The binder, a nanobody, covers a patch of its target where one edge of a helix, a neighbouring pair of strands and the loops between them come together. The patch is mixed: acidic and basic side chains sit beside small greasy ones and exposed loop backbone. The target is a DUF3788 domain-containing protein. Every structure and every outcome described here is computed, and none has been tested at the bench.

Target sequence: MTTEYQRMMDGTHAPDEQEIADFIGKPANDAWTKLRQFLKENYDIVPEMIFDKKHGWDIRYRKSGKTLVTLTPEKGAVRVLIVLGKEESEKALSMRNELSTKMYELIKNTKQLHDGRWLWIRLFHTKDAEDIEKLLPIKRKPKKTKT
Starting binder sequence: QVQLVESGGGLVQAGDSLRLSCAASGRTFSSYSMGWFRQALGKEREFVAVITPKGGIAYYTDSVKGRFTISRDNAKNTVYLQMNSLKPEDTAVYYCARTKKTRVRNALDESNYAYWGQGTQVTVSS

In silico complex, binder last:
Amino acid sequence: MTTEYQRMMDGTHAPDEQEIADFIGKPANDAWTKLRQFLKENYDIVPEMIFDKKHGWDIRYRKSGKTLVTLTPEKGAVRVLIVLGKEESEKALSMRNELSTKMYELIKNTKQLHDGRWLWIRLFHTKDAEDIEKLLPIKRKPKKTKT
Amino acid sequence: QVQLVESGGGLVQAGDSLRLSCAASGRTFSSYSMGWFRQALGKEREFVAVITPKGGIAYYTDSVKGRFTISRDNAKNTVYLQMNSLKPEDTAVYYCARTKKTRVRNALDESNYAYWGQGTQVTVSS
């Protein structure tokens, strides 16, 4: 059965970055920091805070009408949503040797719906971000290294 | 003393884009939240967008989500508002503002802003 994680549910109070990190807490806030840094270094996207009545505050990385990834602060974890289109799913499934077995099996066992393949992943430690960092380039090419 | 100077306003047609800029004076620009607010004729000033220190996270009022993008260039002490798919309802004077403190409890709340620009007019015709 799914373990429910406590989320930031007060839609009348937009949390600041320190409030988010404190809510997540160690060690998961290290995974939050690592993934946020990866996104900053590789993508020119300022994430936006959005409030969902069912899921609480989300941090959405979206540009030009397309969502790259959505992060949800939870007490003790970071929940990551990546939605793969059909072509993106085919690319991800060709990456068996690059992804952890756990991540590959998640992708394989998640149904491709008409609006995407909805991957819900929780990060608890910094190493949990590695699969995410390998998947994101499928959805959007990282920015080129500058001189 | 912090001075804020907006630019980039003008008259455009519905569906057009504009980019507003706000140049800030003073040191430690990157440590403060920066916001855009707007006031239409005969209405109260309303929150449009805010970007947290060092460009970490953005917030938007519902009516502009998906159309407006706030960004900052800390090397140039400048904050921007890219406004796409403009509607007549976006017609207003747009104000750049900086928070009182590096950390505030609600950066969407106008009362947490101490420094304001003169404003730049944006007019969107049908």

Binder residues are numbered straight along the chain, not by an antibody scheme. In the starting model, the binder's second loop does much of the work. Ile51 rests on target Val46, Thr52 hydrogen-bonds to target Glu17, and Ala58 pairs backbone to backbone with target Pro47 and Met49. Tyr59 covers target Ala14 and Met49. From the third loop, Arg103 forms a salt bridge with target Asp16, and Leu108 leans on target Ala14. The starting design is the first baseline.

Step 1: Gly56 to Tyr

Gly56, in the binder's second loop, has no side chain, and its backbone hydrogen-bonds to target Arg36. What happens when a large aromatic ring is added here?

Result: The variant scores far below the baseline, which stays as it is. The model finds no dependable placement for Tyr56, so no new contacts can be read. A likely reason is size: a bulky ring may not fit where glycine does.

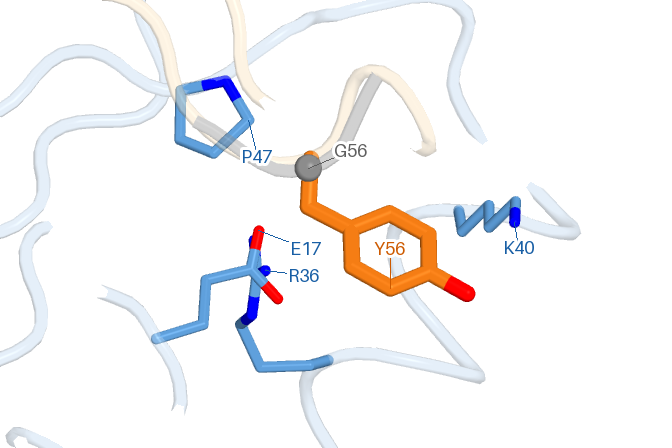
Gly56 to Tyr near target residues Glu17, Arg36, Lys40 and Pro47, with the variant laid onto the earlier design's pose; the old side chain is gray, the new one orange and the target blue. Throughout, dashed lines are the polar contacts of just the one model drawn; some don't hold up in repeat predictions, and the text doesn't count them.

Step 2: Arg103 to Glu

Arg103, in the third loop, lies against target Asp16 and Gln18 and forms a salt bridge with Asp16. Can an acidic side chain take its place?

Result: No; it scores far below, and the baseline is kept. Again the model offers no trustworthy pose. The replacement swaps a positive charge for a negative one beside an acidic target residue, so repulsion probably replaces attraction.

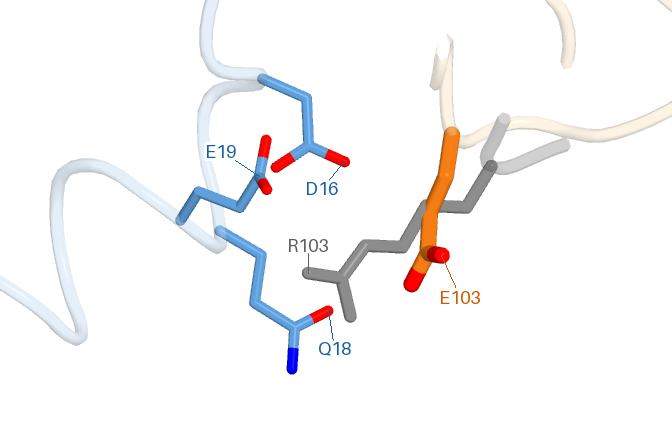
Arg103 to Glu near target residues Asp16, Gln18 and Glu19, with the variant laid onto the earlier design's pose.

Step 3: Ala107 to Val

Ala107, also in the third loop, makes no lasting contact with the target. Does a slightly larger greasy side chain change that?

Result: This variant scores far above the baseline and becomes the new one. Val107 now pairs backbone to backbone with target Ala14 and rests against Ala14 and Asp16. Nearby, the side chain of binder Asn106 hydrogen-bonds to the backbone of target Thr12, while Ile51 loses its hold on Val46. The extra greasy surface beside Ala14 probably helps.

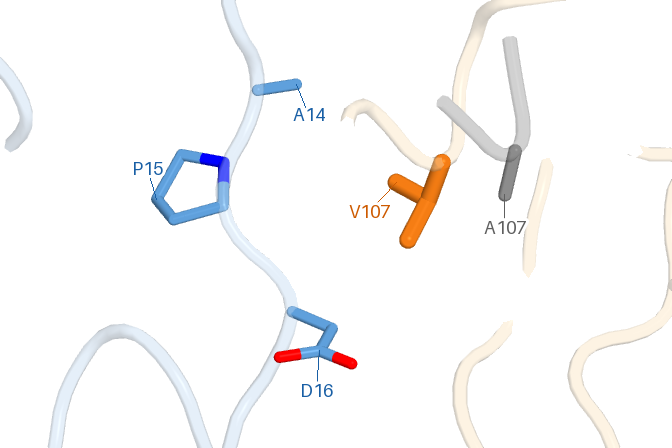
Ala107 to Val near target residues Ala14, Pro15 and Asp16.

Step 4: Gly55 to Leu

Gly55, in the second loop, only grazes target Val46. Is a greasy side chain useful at this spot?

Result: On this baseline it scores below, so Gly55 remains. Yet Leu55 gains contacts with target Glu17, Trp32 and Arg36, plus a backbone hydrogen bond to Glu17. Meanwhile Gly56 loses its backbone bond to Arg36. That loss may offset the gains, but the contacts do not settle the matter.

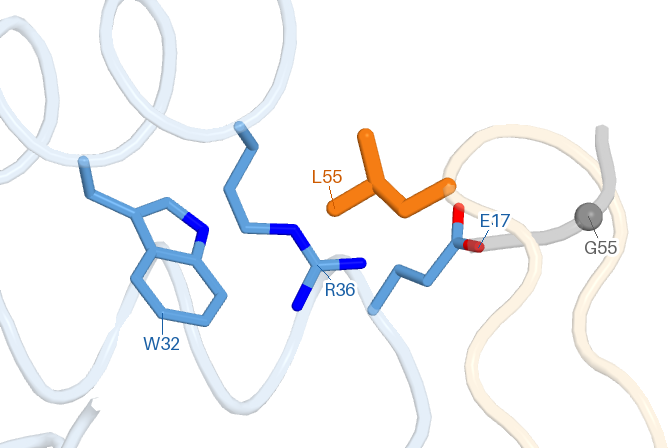
Gly55 to Leu near target residues Glu17, Trp32 and Arg36, with the old binder laid onto the new pose.

Step 5: Lys100 to Ser

Lys100, at the start of the third loop, has no steady partner on the target. Does trimming it to a small polar residue matter?

Result: The variant scores below the baseline, which is unchanged. Ser100 touches nothing lasting either, so the contacts offer no explanation.

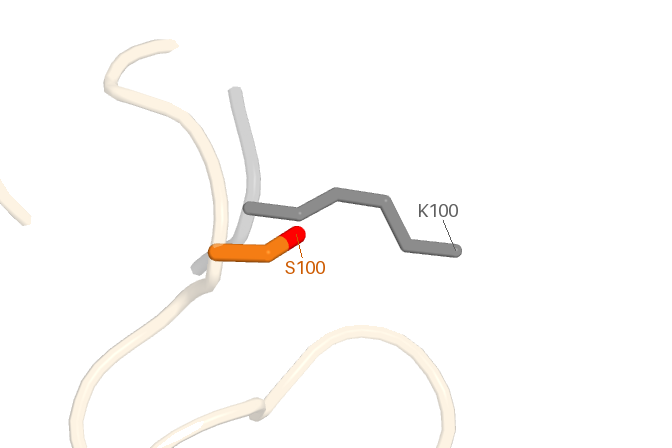
Lys100 to Ser, with no target residue close enough to be drawn.

Step 6: Pro53 to Gly, Gly55 to Leu and Leu108 to Val

Here Leu55 returns in company. Pro53 lightly meets target Glu17, Gly55 grazes Val46, and Leu108 rests on Ala14. How do the three replacements fare together?

Result: Together they score far above, and all three enter the new baseline. Leu55 now lies along target Arg36, Gln37 and Lys40, with a backbone hydrogen bond to Lys40. Binder Ile57 gains contact with target Pro47, Glu48 and Ile59. Gly53 still meets Glu17 lightly, and Val108 touches Thr12 and Ala14 only lightly. Broader greasy contact may contribute, but the trio cannot be divided into individual credits.

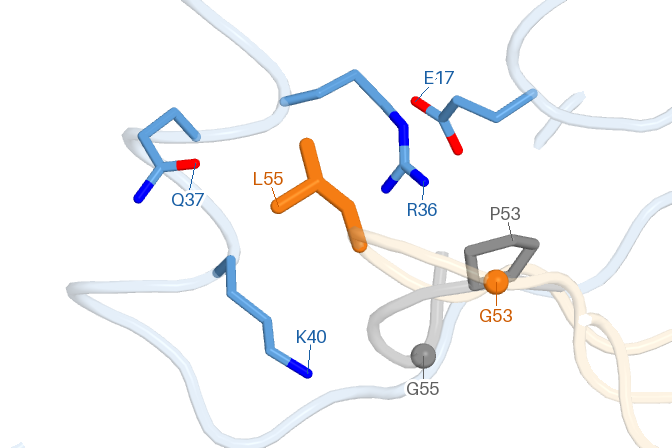
Gly55 to Leu and Pro53 to Gly near target residues Glu17, Arg36, Gln37 and Lys40, with the old binder laid onto the new pose.

Step 7: Leu55 to Phe

Leu55 now covers target Arg36, Gln37 and Lys40 and makes a backbone hydrogen bond to Lys40. Would an aromatic ring do more?

Result: It scores level with the baseline, so Leu55 stays. Phe55 reaches Glu17 and Thr33 as well as the three earlier neighbours, but the backbone bond to Lys40 is gone. Wider contact and a lost bond may roughly cancel out.

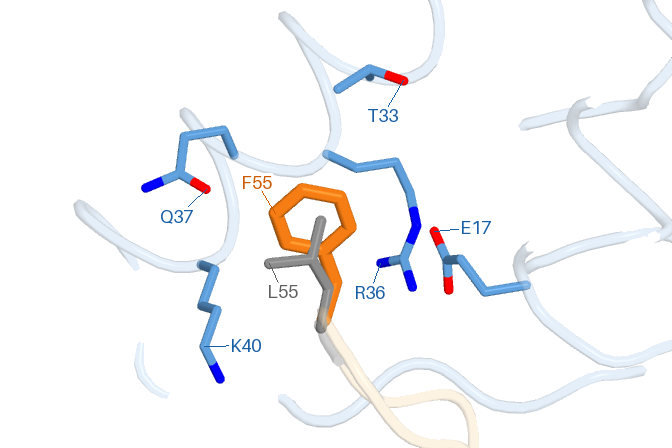
Leu55 to Phe near target residues Glu17, Thr33, Arg36, Gln37 and Lys40.

Step 8: Ser33 to Thr, Ile51 to Tyr and Tyr59 to His

Ser33, in the first loop, brushes target Asp16. Ile51 brushes Val46, and Tyr59 covers Ala14, Met49 and Trp57. What does this combination do?

Result: There is no real change in score, and none of the three is kept. Tyr51 sits more firmly on Val46. His59 hydrogen-bonds to the backbone of Met49 and keeps Met49 and Trp57, but gives up Ala14. Thr33 has no lasting contact. Gains and losses may balance, though the separate effects stay hidden.

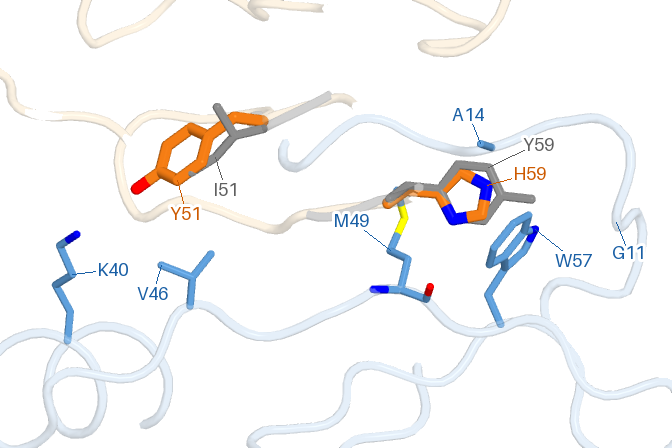
Tyr59 to His and Ile51 to Tyr near target residues Gly11, Ala14, Lys40, Val46, Met49 and Trp57.

Step 9: Ile51 to Leu, Leu55 to Phe and Arg103 to Lys

Ile51 still brushes Val46, Leu55 covers Arg36, Gln37 and Lys40, and Arg103 now rests on Gln18. Can three conservative replacements be made at once?

Result: The set scores below, and the baseline holds. Leu51 and Lys103 keep much the same neighbours as before, while Phe55 again spreads to Glu17 and Thr33. Because Phe55 alone makes no difference in step 7, the drop probably involves the other two replacements or the combination. The contacts do not say which.

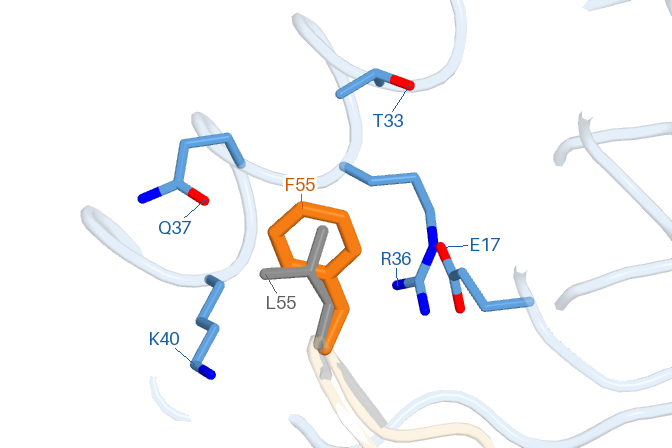
Leu55 to Phe near target residues Glu17, Thr33, Arg36, Gln37 and Lys40.

Step 10: Gly56 to Tyr, on the newer baseline

Gly56 still makes its backbone hydrogen bond to target Arg36. With the surrounding loop altered, is a tyrosine tolerated now?

Result: It scores far below once more, and Gly56 remains. This time the model does place the ring, against Lys40 and Val46, and the bond to Arg36 survives. However, Leu55 loses its backbone bond to Lys40, and Ile57 loses Pro47 and Glu48. The bulk of the ring may disturb its neighbours.

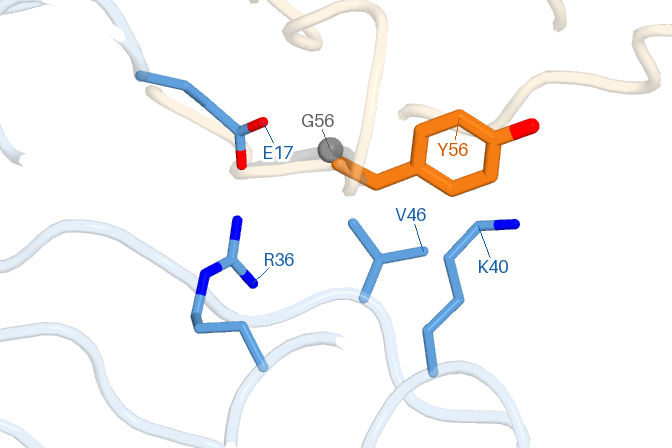
Gly56 to Tyr near target residues Glu17, Arg36, Lys40 and Val46.

Step 11: Ile51 to Tyr

Ile51 makes only light contact with target Val46. What does tyrosine do here by itself?

Result: The score is about even, so Ile51 stays. Tyr51 rests on Val46 and hydrogen-bonds to Lys40, and Thr52 gains a side-chain bond to the backbone of Glu17. Ile57, however, loses Glu48. The added polar contacts bring no predicted benefit, and the contacts do not fully explain why.

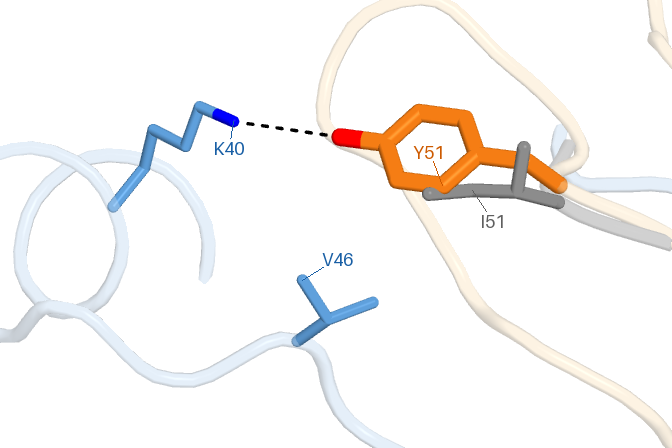
Ile51 to Tyr near target residues Lys40 and Val46.

Step 12: Lys54 to Gly

Lys54, in the second loop, just reaches target Gln18. Does the binder need this long, charged side chain?

Result: Apparently not, since the variant scores above and becomes the baseline. Gly54 makes only slight contact with Glu17, but its neighbours do more: Thr52 rests on Glu17, and Leu55 and Ile57 each make a backbone hydrogen bond to it. Ile57 loses Glu48, and Asn106 loses His13. Removing a bulky side chain may let the loop settle better against Glu17.

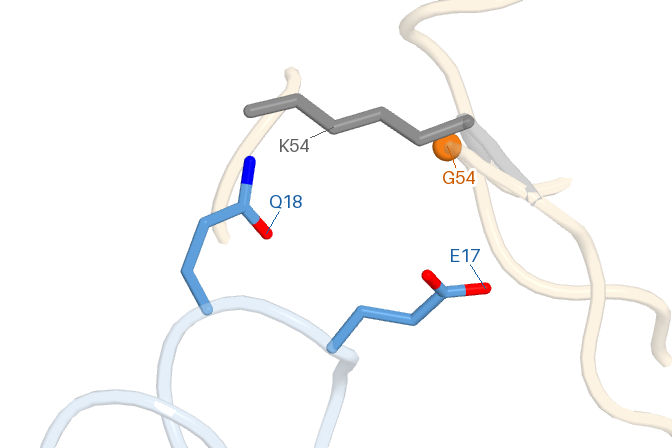
Lys54 to Gly near target residues Glu17 and Gln18.

Step 13: Ile57 to Val, Ala58 to Tyr and Arg105 to Ser

Ile57 touches target Glu17, Arg36, Pro47, Met49 and Ile59, and has a backbone bond to Glu17. Ala58 pairs backbone to backbone with Pro47 and Met49. Arg105, in the third loop, rests on His13 and bonds to it through its backbone. Can all three change?

Result: The set scores far below, leaving the baseline alone. No reliable pose emerges, so there are no new contacts to interpret. All three positions hold the target beforehand, and this step cannot say which replacement does the damage.

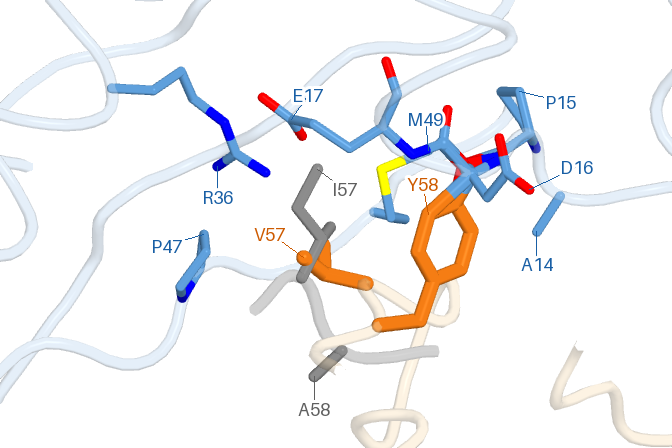
Ile57 to Val and Ala58 to Tyr near target residues Ala14, Pro15, Asp16, Glu17, Arg36, Pro47 and Met49.

Step 14: Thr52 to Glu

Thr52 hydrogen-bonds to target Glu17 and rests against it. Could a longer, acidic side chain serve as well?

Result: It scores far below, and Thr52 is retained. Glu52 touches Asp16 and bonds to the backbone of Glu17, yet its negative charge sits close to that of Glu17. Gly56 and Ile57 also lose their backbone bonds to Glu17. Repulsion between like charges is the likely cause.

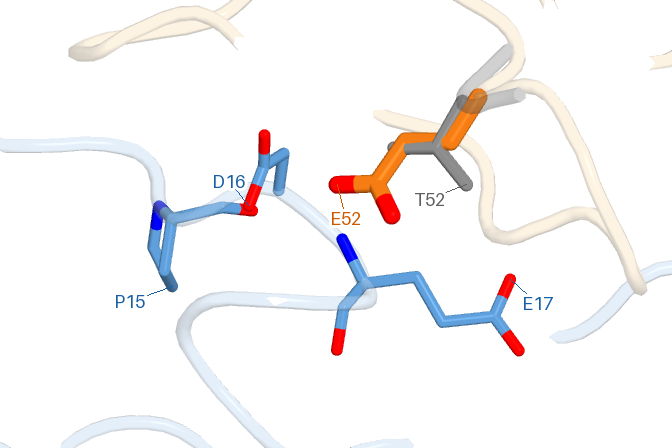
Thr52 to Glu near target residues Pro15, Asp16 and Glu17.

Step 15: Val107 to Ala

Val107 pairs with the backbone of target Ala14 and rests on Ala14 and Asp16. Does the design still depend on it after the later changes?

Result: It does: the variant scores far below, and Val107 stays. Ala107 has no lasting contact, and Asn106 loses its bond to the backbone of Thr12. The smaller side chain probably offers too little greasy surface, in keeping with step 3.

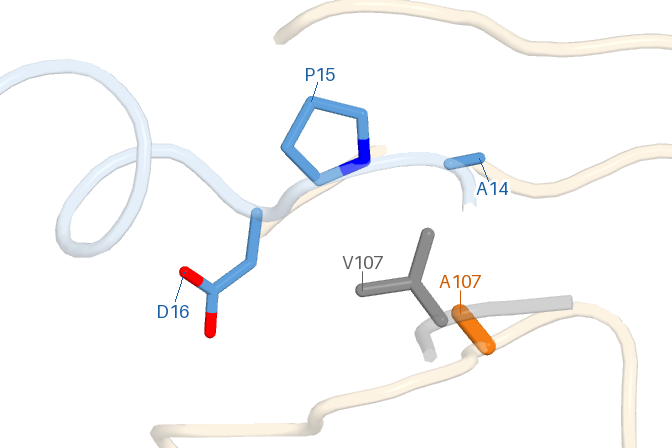
Val107 to Ala near target residues Ala14, Pro15 and Asp16.

Step 16: Ala58 to Tyr

Ala58 pairs backbone to backbone with target Pro47 and Met49. What does a tyrosine do here when nothing else changes?

Result: It scores far below, and the baseline stands. The model again gives no dependable pose. Tyrosine is much larger than alanine, so crowding is a reasonable inference, and this replacement alone is enough to bring a large drop like that of step 13.

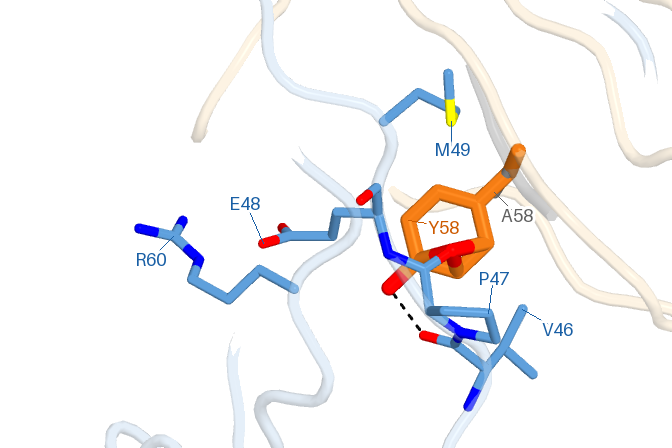
Ala58 to Tyr near target residues Val46, Pro47, Glu48, Met49 and Arg60.

The best design overall is the baseline set in step 12. It carries Pro53 to Gly, Lys54 to Gly, Gly55 to Leu, Ala107 to Val and Leu108 to Val, and it scores far above the starting design.

Final binder sequence: QVQLVESGGGLVQAGDSLRLSCAASGRTFSSYSMGWFRQALGKEREFVAVITGGLGIAYYTDSVKGRFTISRDNAKNTVYLQMNSLKPEDTAVYYCARTKKTRVRNVVDESNYAYWGQGTQVTVSS

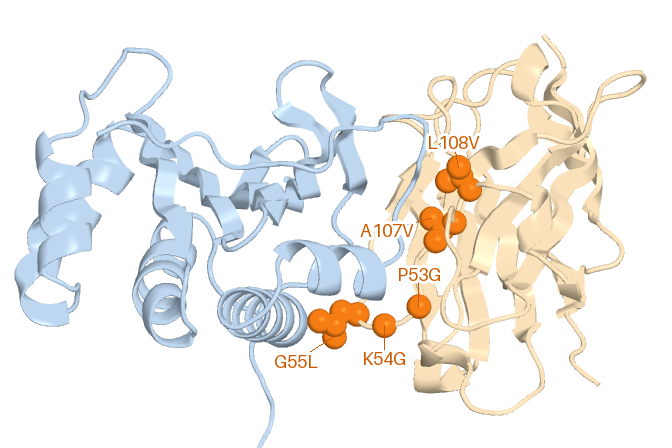
The whole final complex, with the target pale blue, the binder pale orange and the side chains that differ from the start shown as orange spheres.

What this target wants from a binder

The predictions favor a second loop that stays compact where it meets the target. Position 56 wants glycine and position 58 a small residue such as alanine; tyrosine fails at both. Position 54 does better with glycine than with lysine. Position 52 suits threonine, a small polar partner for target Glu17, and an acid there should be avoided.

Position 55 can hold a large greasy side chain over target Arg36, Gln37 and Lys40. Leucine scores below when introduced alone but arrives successfully with two other replacements, so its own share is uncertain; phenylalanine does equally well afterwards. Position 51 accepts isoleucine or tyrosine with no clear preference.

In the third loop, position 107 gives the clearest lesson: valine beats alanine in both directions, against target Ala14 and Asp16. Position 103 faces acidic residues and should not be acidic itself; whether lysine can replace arginine is unresolved. Finally, lack of contact does not make a position free to change, as Lys100 shows.